Side-chain swaps in a minibinder against a Pseudonocardia anti-sigma factor antagonist

Target, an anti-sigma factor antagonist from Pseudonocardia: MIPLPGSTPAQPSRDDGEPAGQHAALPGGLKLSFSSPRSDLTVLSVSGEIDTLTAPHLGAALDDLLERADRQIAIDLEGVTFLASSGLGALIHTARQAARDDRRLFVVATSRAVLRPLEVTGSAQLFTVVGDRAGIPGP

Starting binder: MSAVDKVMEYYKNKAKAFIEKYAGSSKEEYLKAYRRKKKKIDREMRSDKYSFLSKKDKKEIYNLFSLISEAYIILKND

The predicted pose of the binder on its target:
């Protein structure tokens, strides 16, 4: 395995305090990480700015999220400080694909940086928005 | 209402007017007009008219127009 920043799962390092390469910081301070807080749920956590430069990285991570077999998937946007139209487009695409696949998609969002774009565009009803991960119902 | 808030309201209304004008267009025609309008707004944000706005405020105002106008066509085309 050839370790490249941002391109390989896990490596090198024996530096236990740093995320794996897929968790490395991207342009605009974008950070993306997956977790499975329980066996039927995968969460993509997103922090930083989502703009034209970073939205493709978010889109790739959302595609990975959709490839999971879990019946529940979630996007935790609590760390997002700016959401451009390209990022909103990626989120809408993901919500529509999850609905086509008959999967439950949750969005964790409380900040104005995320909620205002959803509100002003009239897209909020495409998402099941919860105030924290505890709001995601059990199976 | 702050000066920033007034400019934001103006550009929100500009997005609504853009949608109203081009709602009957094909997706291709809509996006072409949208790209032209974005260039015009970018020039407006760089003009002396808005020199009192911070770079952050200009970015947010530009994003507001983009969100409303682009979301329309994304939501229409499923």
């Amino acid at each position: 395995m050839i370790p490249l920043p941002g391109s390989t799962p896990a490596q090198p390092s024996r530096d236990d305090g740093e995320p794996a390469g897929q968790h490395a910081a991207l342009p605009g301070g974008l950070k993306l990480s997956f977790s499975s807080p329980r066996s039927d749920l995968t969460v993509l956590s997103v922090s930083g700015e989502i703009d034209t430069l970073t939205a493709p990285h978010l889109g790739a991570a959302l595609d990975d999220l959709l490839e999971r077999a879990d019946r529940q998937i979630a996007i935790d946007l609590e760390g997002v400080t700016f959401l451009a139209s390209s990022g909103l487009g990626a989120l809408i695409h993901t919500a529509r694909q999850a609905a086509r696949d008959d999967r439950r998609l949750f969005v964790v969002a409380t900040s104005r940086a995320v909620l205002r774009p959803l509100e002003v565009t009239g897209s909020a009803q495409l998402f099941t928005v919860v105030g924290d991960r505890a709001g995601i119902p059990g199976p | 209402m702050s000066a920033v808030d007034k400019v934001m309201e103006y550009y929100k209304n500009k997005a609504k007017a853009f949608i109203e004008k081009y709602a009957g267009s094909s997706k291709e025609e809509y996006l072409k007009a949208y790209r032209r309008k974005k260039k015009k707004i970018d020039r407006e944000m760089r003009s002396d008219k808005y020199s009192f706005l911070s770079k952050k405020d200009k970015k947010e105002i530009y994003n507001l127009f983009s969100l409303i106008s682009e979301a329309y066509i994304i939501l229409k085309n499923d």

Nothing here is measured; all structures and effects on binding are a model's predictions.

1. The first candidate has arginine in place of Lys59 and proline in place of Leu67; relative to the starting binder, predicted binding deteriorates sharply. Both positions lie in the binder's third helix. Lys59 forms a salt bridge with target Glu49 and rests on target Phe82, while Leu67 sits against target Ser85, Leu88 and Pro117. The variant cannot be placed reliably on the target. Proline lacks the amide hydrogen a helix needs, making it the likelier cause. Neither swap is kept.

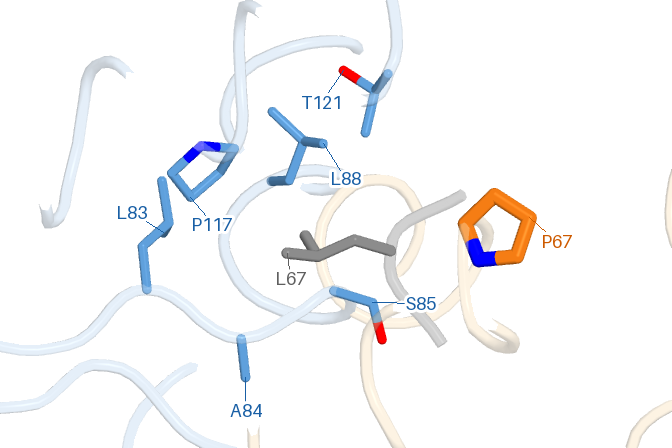
Proline in place of Leu67, overlaid on the earlier pose, with the old side chain gray, the new one orange, and target residues including Ser85, Leu88 and Pro117 blue. Here and below, any dashes link polar atoms that lie close in one sampled model; a bond that most other predictions lack is treated as absent in the text.

2. The variant with glycine in place of Leu67 and valine in place of Ile68 shows much poorer predicted binding. In the starting binder, these neighbours cover a largely nonpolar patch, Leu67 meeting target Leu88 and Pro117, and Ile68 meeting target Val120. No dependable binding mode emerges after the swaps. Both remove hydrophobic surface, and glycine may also loosen the helix. The starting binder stays.

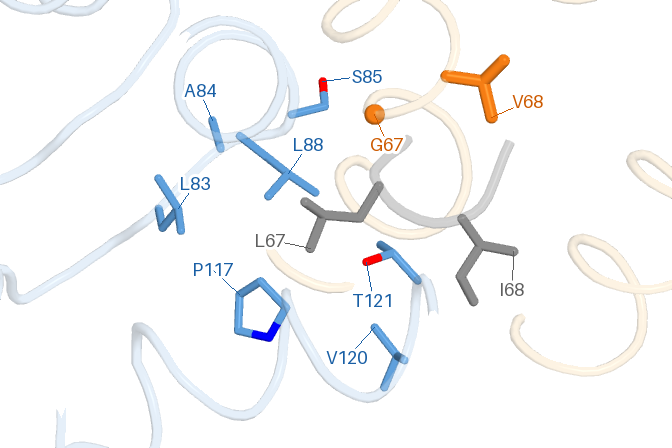
Glycine in place of Leu67 and valine in place of Ile68, overlaid on the earlier pose near target Leu88, Pro117 and Val120.

3. With arginine in place of Lys59 alone, the interface is predicted to bind better. Arginine keeps both the salt bridge to target Glu49 and the contact with target Phe82. The partners are unchanged, but its flat guanidinium group may suit a carboxylate beside an aromatic ring better than lysine's amine does. The result also points to proline as the problem in candidate 1. This becomes the best design so far.

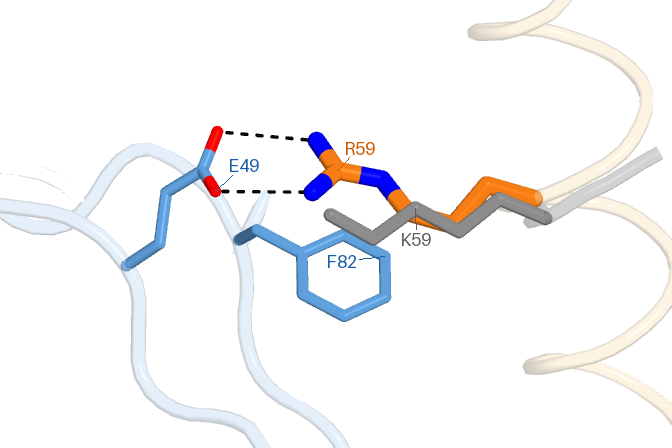
Arginine in place of Lys59, with target Glu49 and Phe82.

4. Judged against the best design so far, valine in place of Ser66 confers diminished binding in the model. Either residue at this third-helix position only grazes target Ser85, but binder Asn63 loses its contact with target Ala84. The branched valine may shift the helix's seating while adding no useful contact of its own. Ser66 is retained.

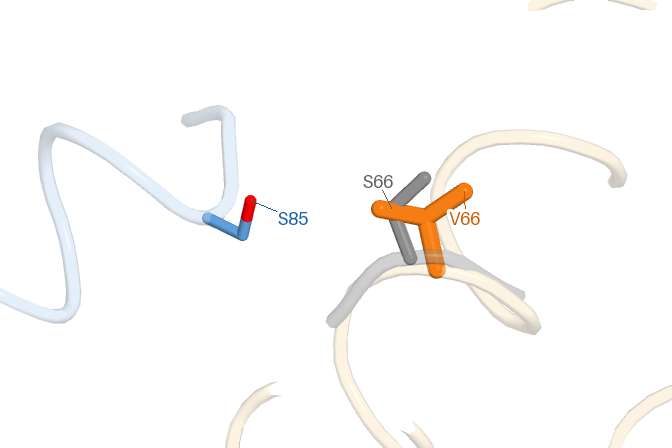
Valine in place of Ser66, with target Ser85.

5. With glycine in place of Met8 and aspartate in place of Glu70, computed binding is about equal to that of the best design so far. Met8, in the binder's first helix, brushes target Arg116, and glycine gives up that marginal contact. In the third helix, the shorter aspartate still lies against target Ser85 but loses glutamate's hydrogen bond to it. That bond appears dispensable here, although the two swaps could offset each other. Neither is carried forward.

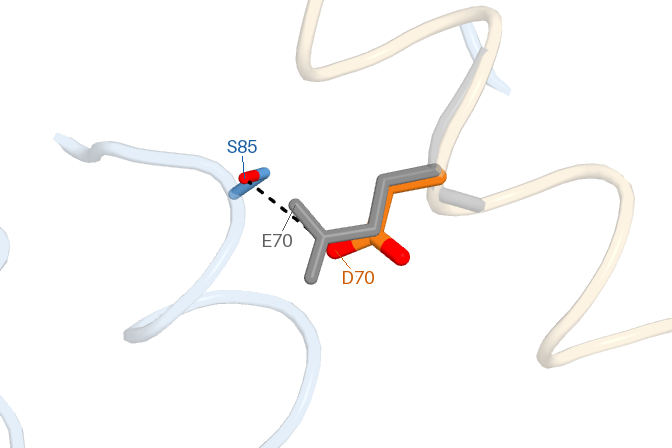
Aspartate in place of Glu70, with target Ser85.

6. This candidate has threonine in place of Ser66 and tyrosine in place of Leu67; predicted binding deteriorates greatly. Ser66 hardly reaches target Ser85, whereas Leu67 nestles among target Ser85, Leu88, Pro117 and Thr121. The variant's placement is too uncertain to assign contacts. Tyrosine's long, hydroxyl-tipped ring plausibly fits this site poorly, though threonine, branched like the valine of candidate 4, may contribute. Both swaps are dropped.

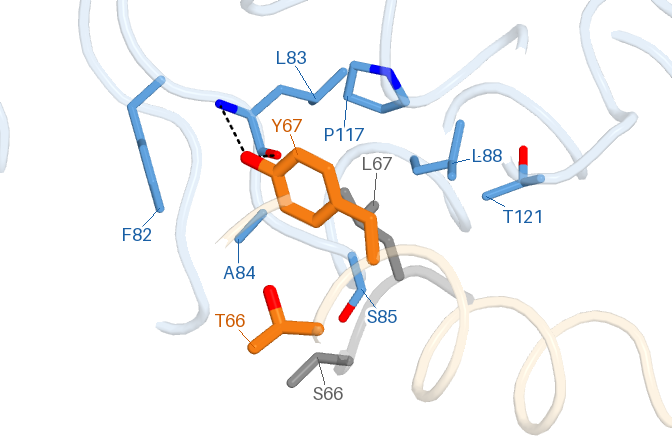
Tyrosine in place of Leu67 and threonine in place of Ser66, near target Ser85, Leu88, Pro117 and Thr121.

7. The variant with alanine in place of Leu75 shows far poorer modelled binding. Near the end of the binder's third helix, Leu75 leans on target Ile92, and its backbone hydrogen-bonds to target Arg96. With alanine, no convincing complex is found. Because alanine favors helices and offers the same backbone, the loss probably reflects the missing hydrophobic bulk. Leu75 stays.

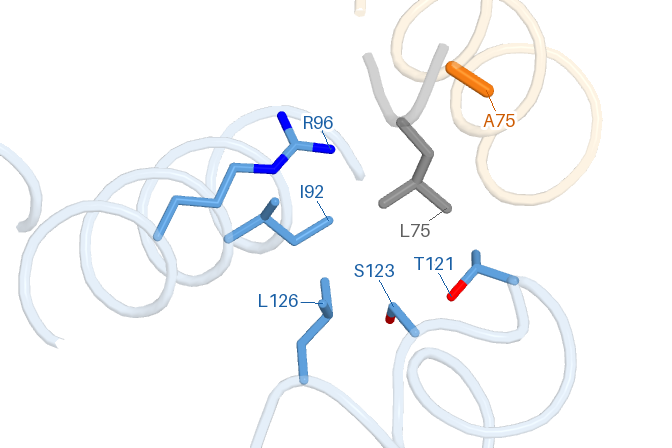
Alanine in place of Leu75, near target Ile92, Arg96, Ser123 and Leu126.

8. For the variant with tyrosine in place of Arg59 and threonine in place of Ile74, the interface is expected to bind much worse. Tyrosine cannot reproduce the salt bridge to target Glu49. Farther along the helix, threonine is smaller and more polar than Ile74, which touches target Ile92 and makes a backbone hydrogen bond to target Arg96. The model cannot settle on a placement, and either swap or both could be responsible. Neither is adopted.

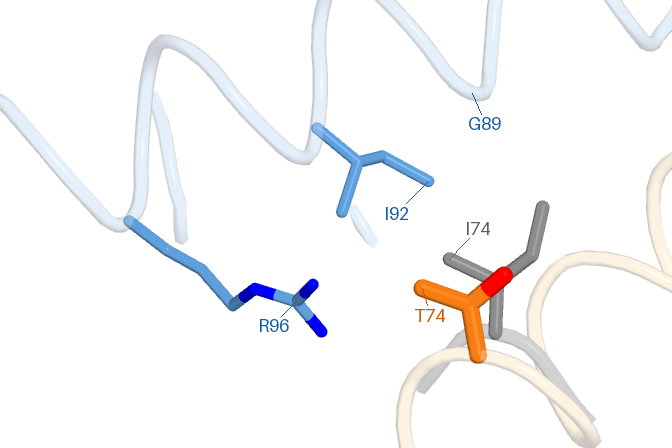
Threonine in place of Ile74, with target Gly89, Ile92 and Arg96.

9. Judged against the best design so far, leucine in place of Arg59 with aspartate in place of Glu60 greatly diminishes predicted binding. Arg59 pairs with target Glu49 and lies on target Phe82, a ring that binder Glu60 only skims. The new contacts cannot be read with confidence. As in candidate 8, position 59 loses its positive charge, which suggests that the charge matters, although neither candidate tests its removal alone. Both swaps are discarded.

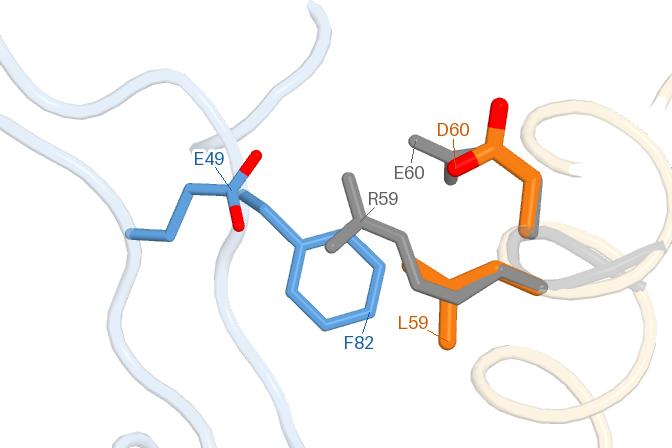
Leucine in place of Arg59 and aspartate in place of Glu60, overlaid on the earlier pose with target Glu49 and Phe82.

10. With valine in place of Ile68 alone, computed binding is worse than that of the best design so far. Isoleucine reaches target Val120, whereas valine, one carbon smaller, makes no lasting contact with the target. In this background, the extra reach seems necessary to close the hydrophobic contact. Ile68 is retained.

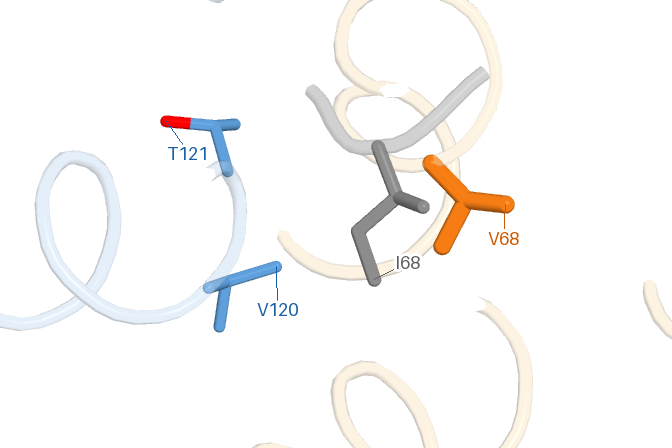
Valine in place of Ile68, with target Val120 and Thr121.

11. This candidate has isoleucine in place of Lys12 and arginine in place of Lys32; predicted binding improves. Neither lysine engages the target, nor does Arg32 in the second helix, but Ile12 in the first helix lightly touches target Val120. Elsewhere, binder Arg59 gains a salt bridge to target Asp51 and binder Leu64 meets target Arg116, while binder Leu75 slips off target Ile92. Isoleucine may extend the nonpolar face and adjust the binder's seating, but its effect is not isolated. Both swaps enter the best design so far.

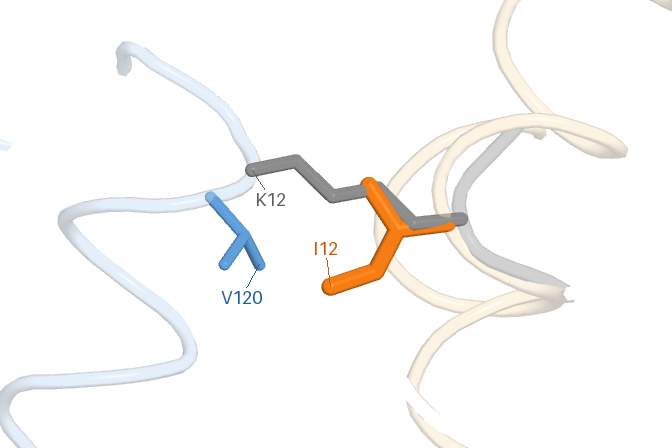
Isoleucine in place of Lys12, with target Val120.

12. The variant with tryptophan in place of Asn63, glutamate in place of Leu64 and asparagine in place of Leu67 shows much poorer predicted binding. Asn63 contacts target Phe82 and hydrogen-bonds to the backbone of target Leu83. Leu64 rests on target Arg116, and Leu67 occupies its site by target Leu88 and Pro117. No trustworthy arrangement remains after the swaps. A bulky ring and added polarity probably disrupt the middle of the binding helix, though their shares cannot be separated. None is kept.

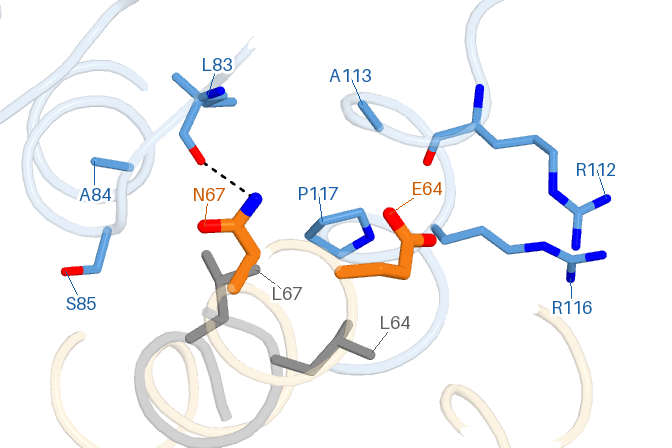
Asparagine in place of Leu67 and glutamate in place of Leu64, near target Ser85, Arg116 and Pro117.

13. With glutamine in place of Glu70, the interface is predicted to bind worse. Glutamine stays against target Ser85 but loses the hydrogen bond, and binder Arg59 loses its salt bridge to target Asp51. Aspartate gives up the same hydrogen bond in candidate 5 with no net cost, so that bond alone is an unlikely explanation. The missing negative charge or the distant salt bridge may matter more. Glu70 stays.

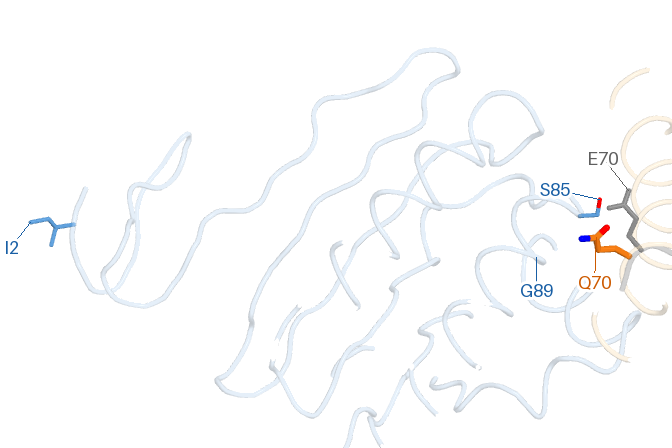
Glutamine in place of Glu70, with target Ile2, Ser85 and Gly89.

14. Judged against the best design so far, phenylalanine in place of Tyr62 with asparagine in place of Asp78 confers improved binding in the model. Position 62, in the third helix, has no persistent target contact with either ring, and the binder's terminal residue 78 only brushes target Arg96 before and after. Binder Leu75 regains its contact with target Ile92. The swapped residues' own contacts do not explain the gain, which may be indirect. Both swaps are carried forward.

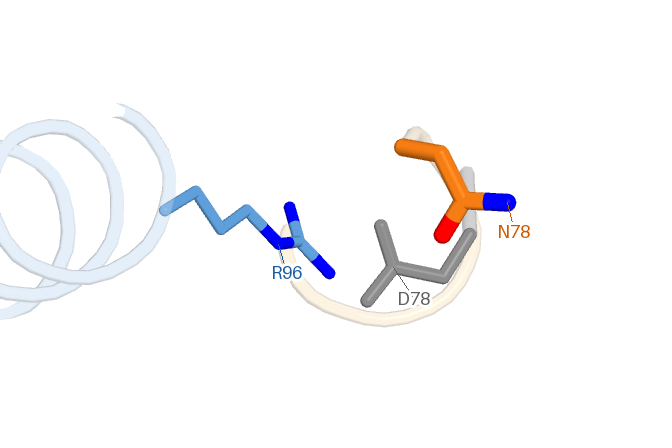
Asparagine in place of Asp78, with target Arg96.

15. With lysine in place of Ser25, alanine in place of Ile61 and valine in place of Ile68, computed binding is better than that of the best design so far. Binder positions 25, in a loop, and 61, in the third helix, hold no stable target contact before or after. Val68 keeps the contact with target Val120 that it fails to make in candidate 10. The accompanying or intervening swaps may bring the shorter side chain within reach, but the contacts do not reveal the source of the gain. All three swaps are kept.

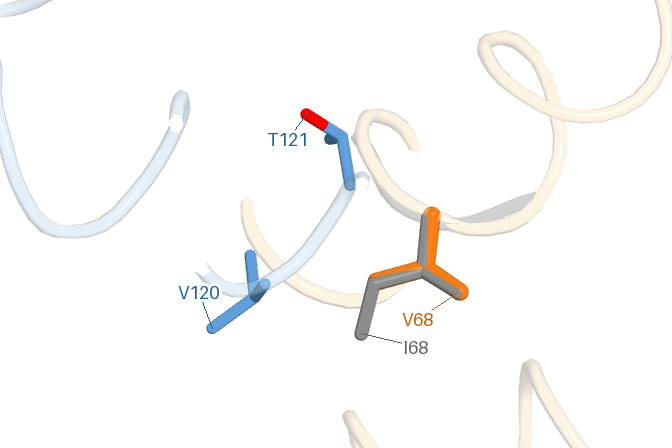
Valine in place of Ile68, with target Val120 and Thr121.

16. This candidate has leucine in place of Lys37, glutamate in place of Lys40 and valine in place of Ile41; predicted binding persists essentially unchanged. All three lie in the binder's second helix, and none engages the target in either form. New contacts appear elsewhere, between binder Leu64 and target Val120, binder Leu67 and target Thr121, and binder Ile74 and target Gly89. Added contacts thus need not bring a better prediction. The swaps are not retained.

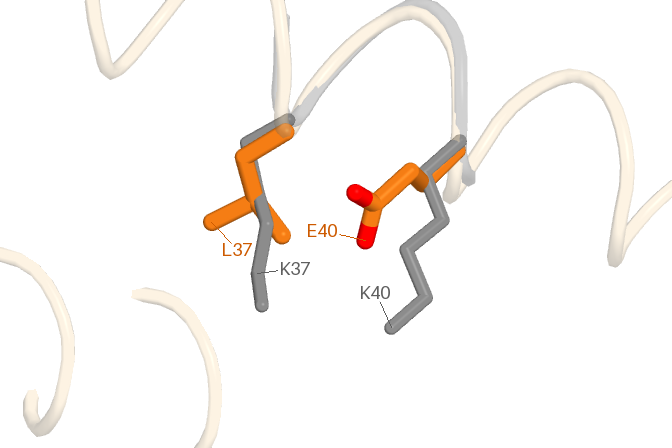
Leucine in place of Lys37 and glutamate in place of Lys40, with the old binder overlaid on the new pose and no target residue near enough to draw.

17. The variant with proline in place of Met1, lysine in place of Met8 and aspartate in place of Asn78 shows roughly unchanged predicted binding. The binder's first residue has no consistent target contact either way. Lys8 loses the contact that methionine makes with target Arg116, while Asp78 turns a glancing approach to target Arg96 into a salt bridge. The gain and loss may cancel, or both may matter little at the edges of the interface. None of the swaps is adopted.

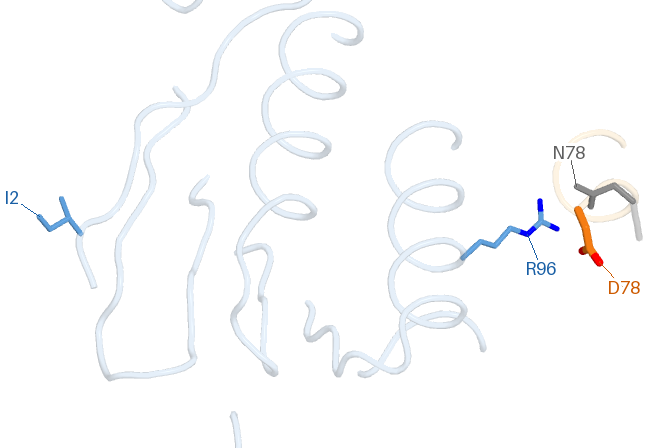
Aspartate in place of Asn78, with target Ile2 and Arg96.

The best design overall is candidate 15, which has a confidently modelled interface and is predicted to bind far better than the starting binder. It carries Ile12, Lys25, Arg32, Arg59, Ala61, Phe62, Val68 and Asn78 as new residues.

Final binder: MSAVDKVMEYYINKAKAFIEKYAGKSKEEYLRAYRRKKKKIDREMRSDKYSFLSKKDKREAFNLFSLVSEAYIILKNN

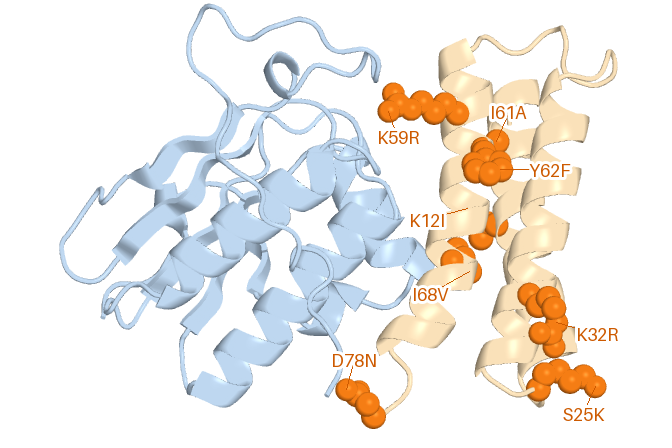
The final complex, with the target pale blue, the binder pale orange, and side chains that differ from the start as orange spheres.

For this target, the predictions favor a binder whose third helix presents a hydrophobic face supported by well-placed polar groups. Leucine is favored at binder position 67, against target Leu88 and Pro117, and at 75, against target Ile92. Binder Leu64, Ala71 and Ile74 fill out that face, meeting target Arg116, Thr121 and Ile92 respectively. Position 68 needs a nonpolar side chain that reaches target Val120, and whether valine suffices depends on the rest of the binder. From the first helix, binder Met8 and Ile12 add contacts with target Arg116 and Val120, though Met8 appears replaceable.

Among the polar positions, the predictions favor arginine at 59, paired with target Glu49 and Asp51 beside target Phe82, and an acidic residue at 70, next to target Ser85. Binder Asn63 supplies a hydrogen bond to the backbone of target Leu83, although it is never varied alone. The predictions disfavor alanine at 75, valine at 66 and glutamine at 70, along with combinations that remove the positive charge at 59 or put proline, glycine, tyrosine or asparagine at 67.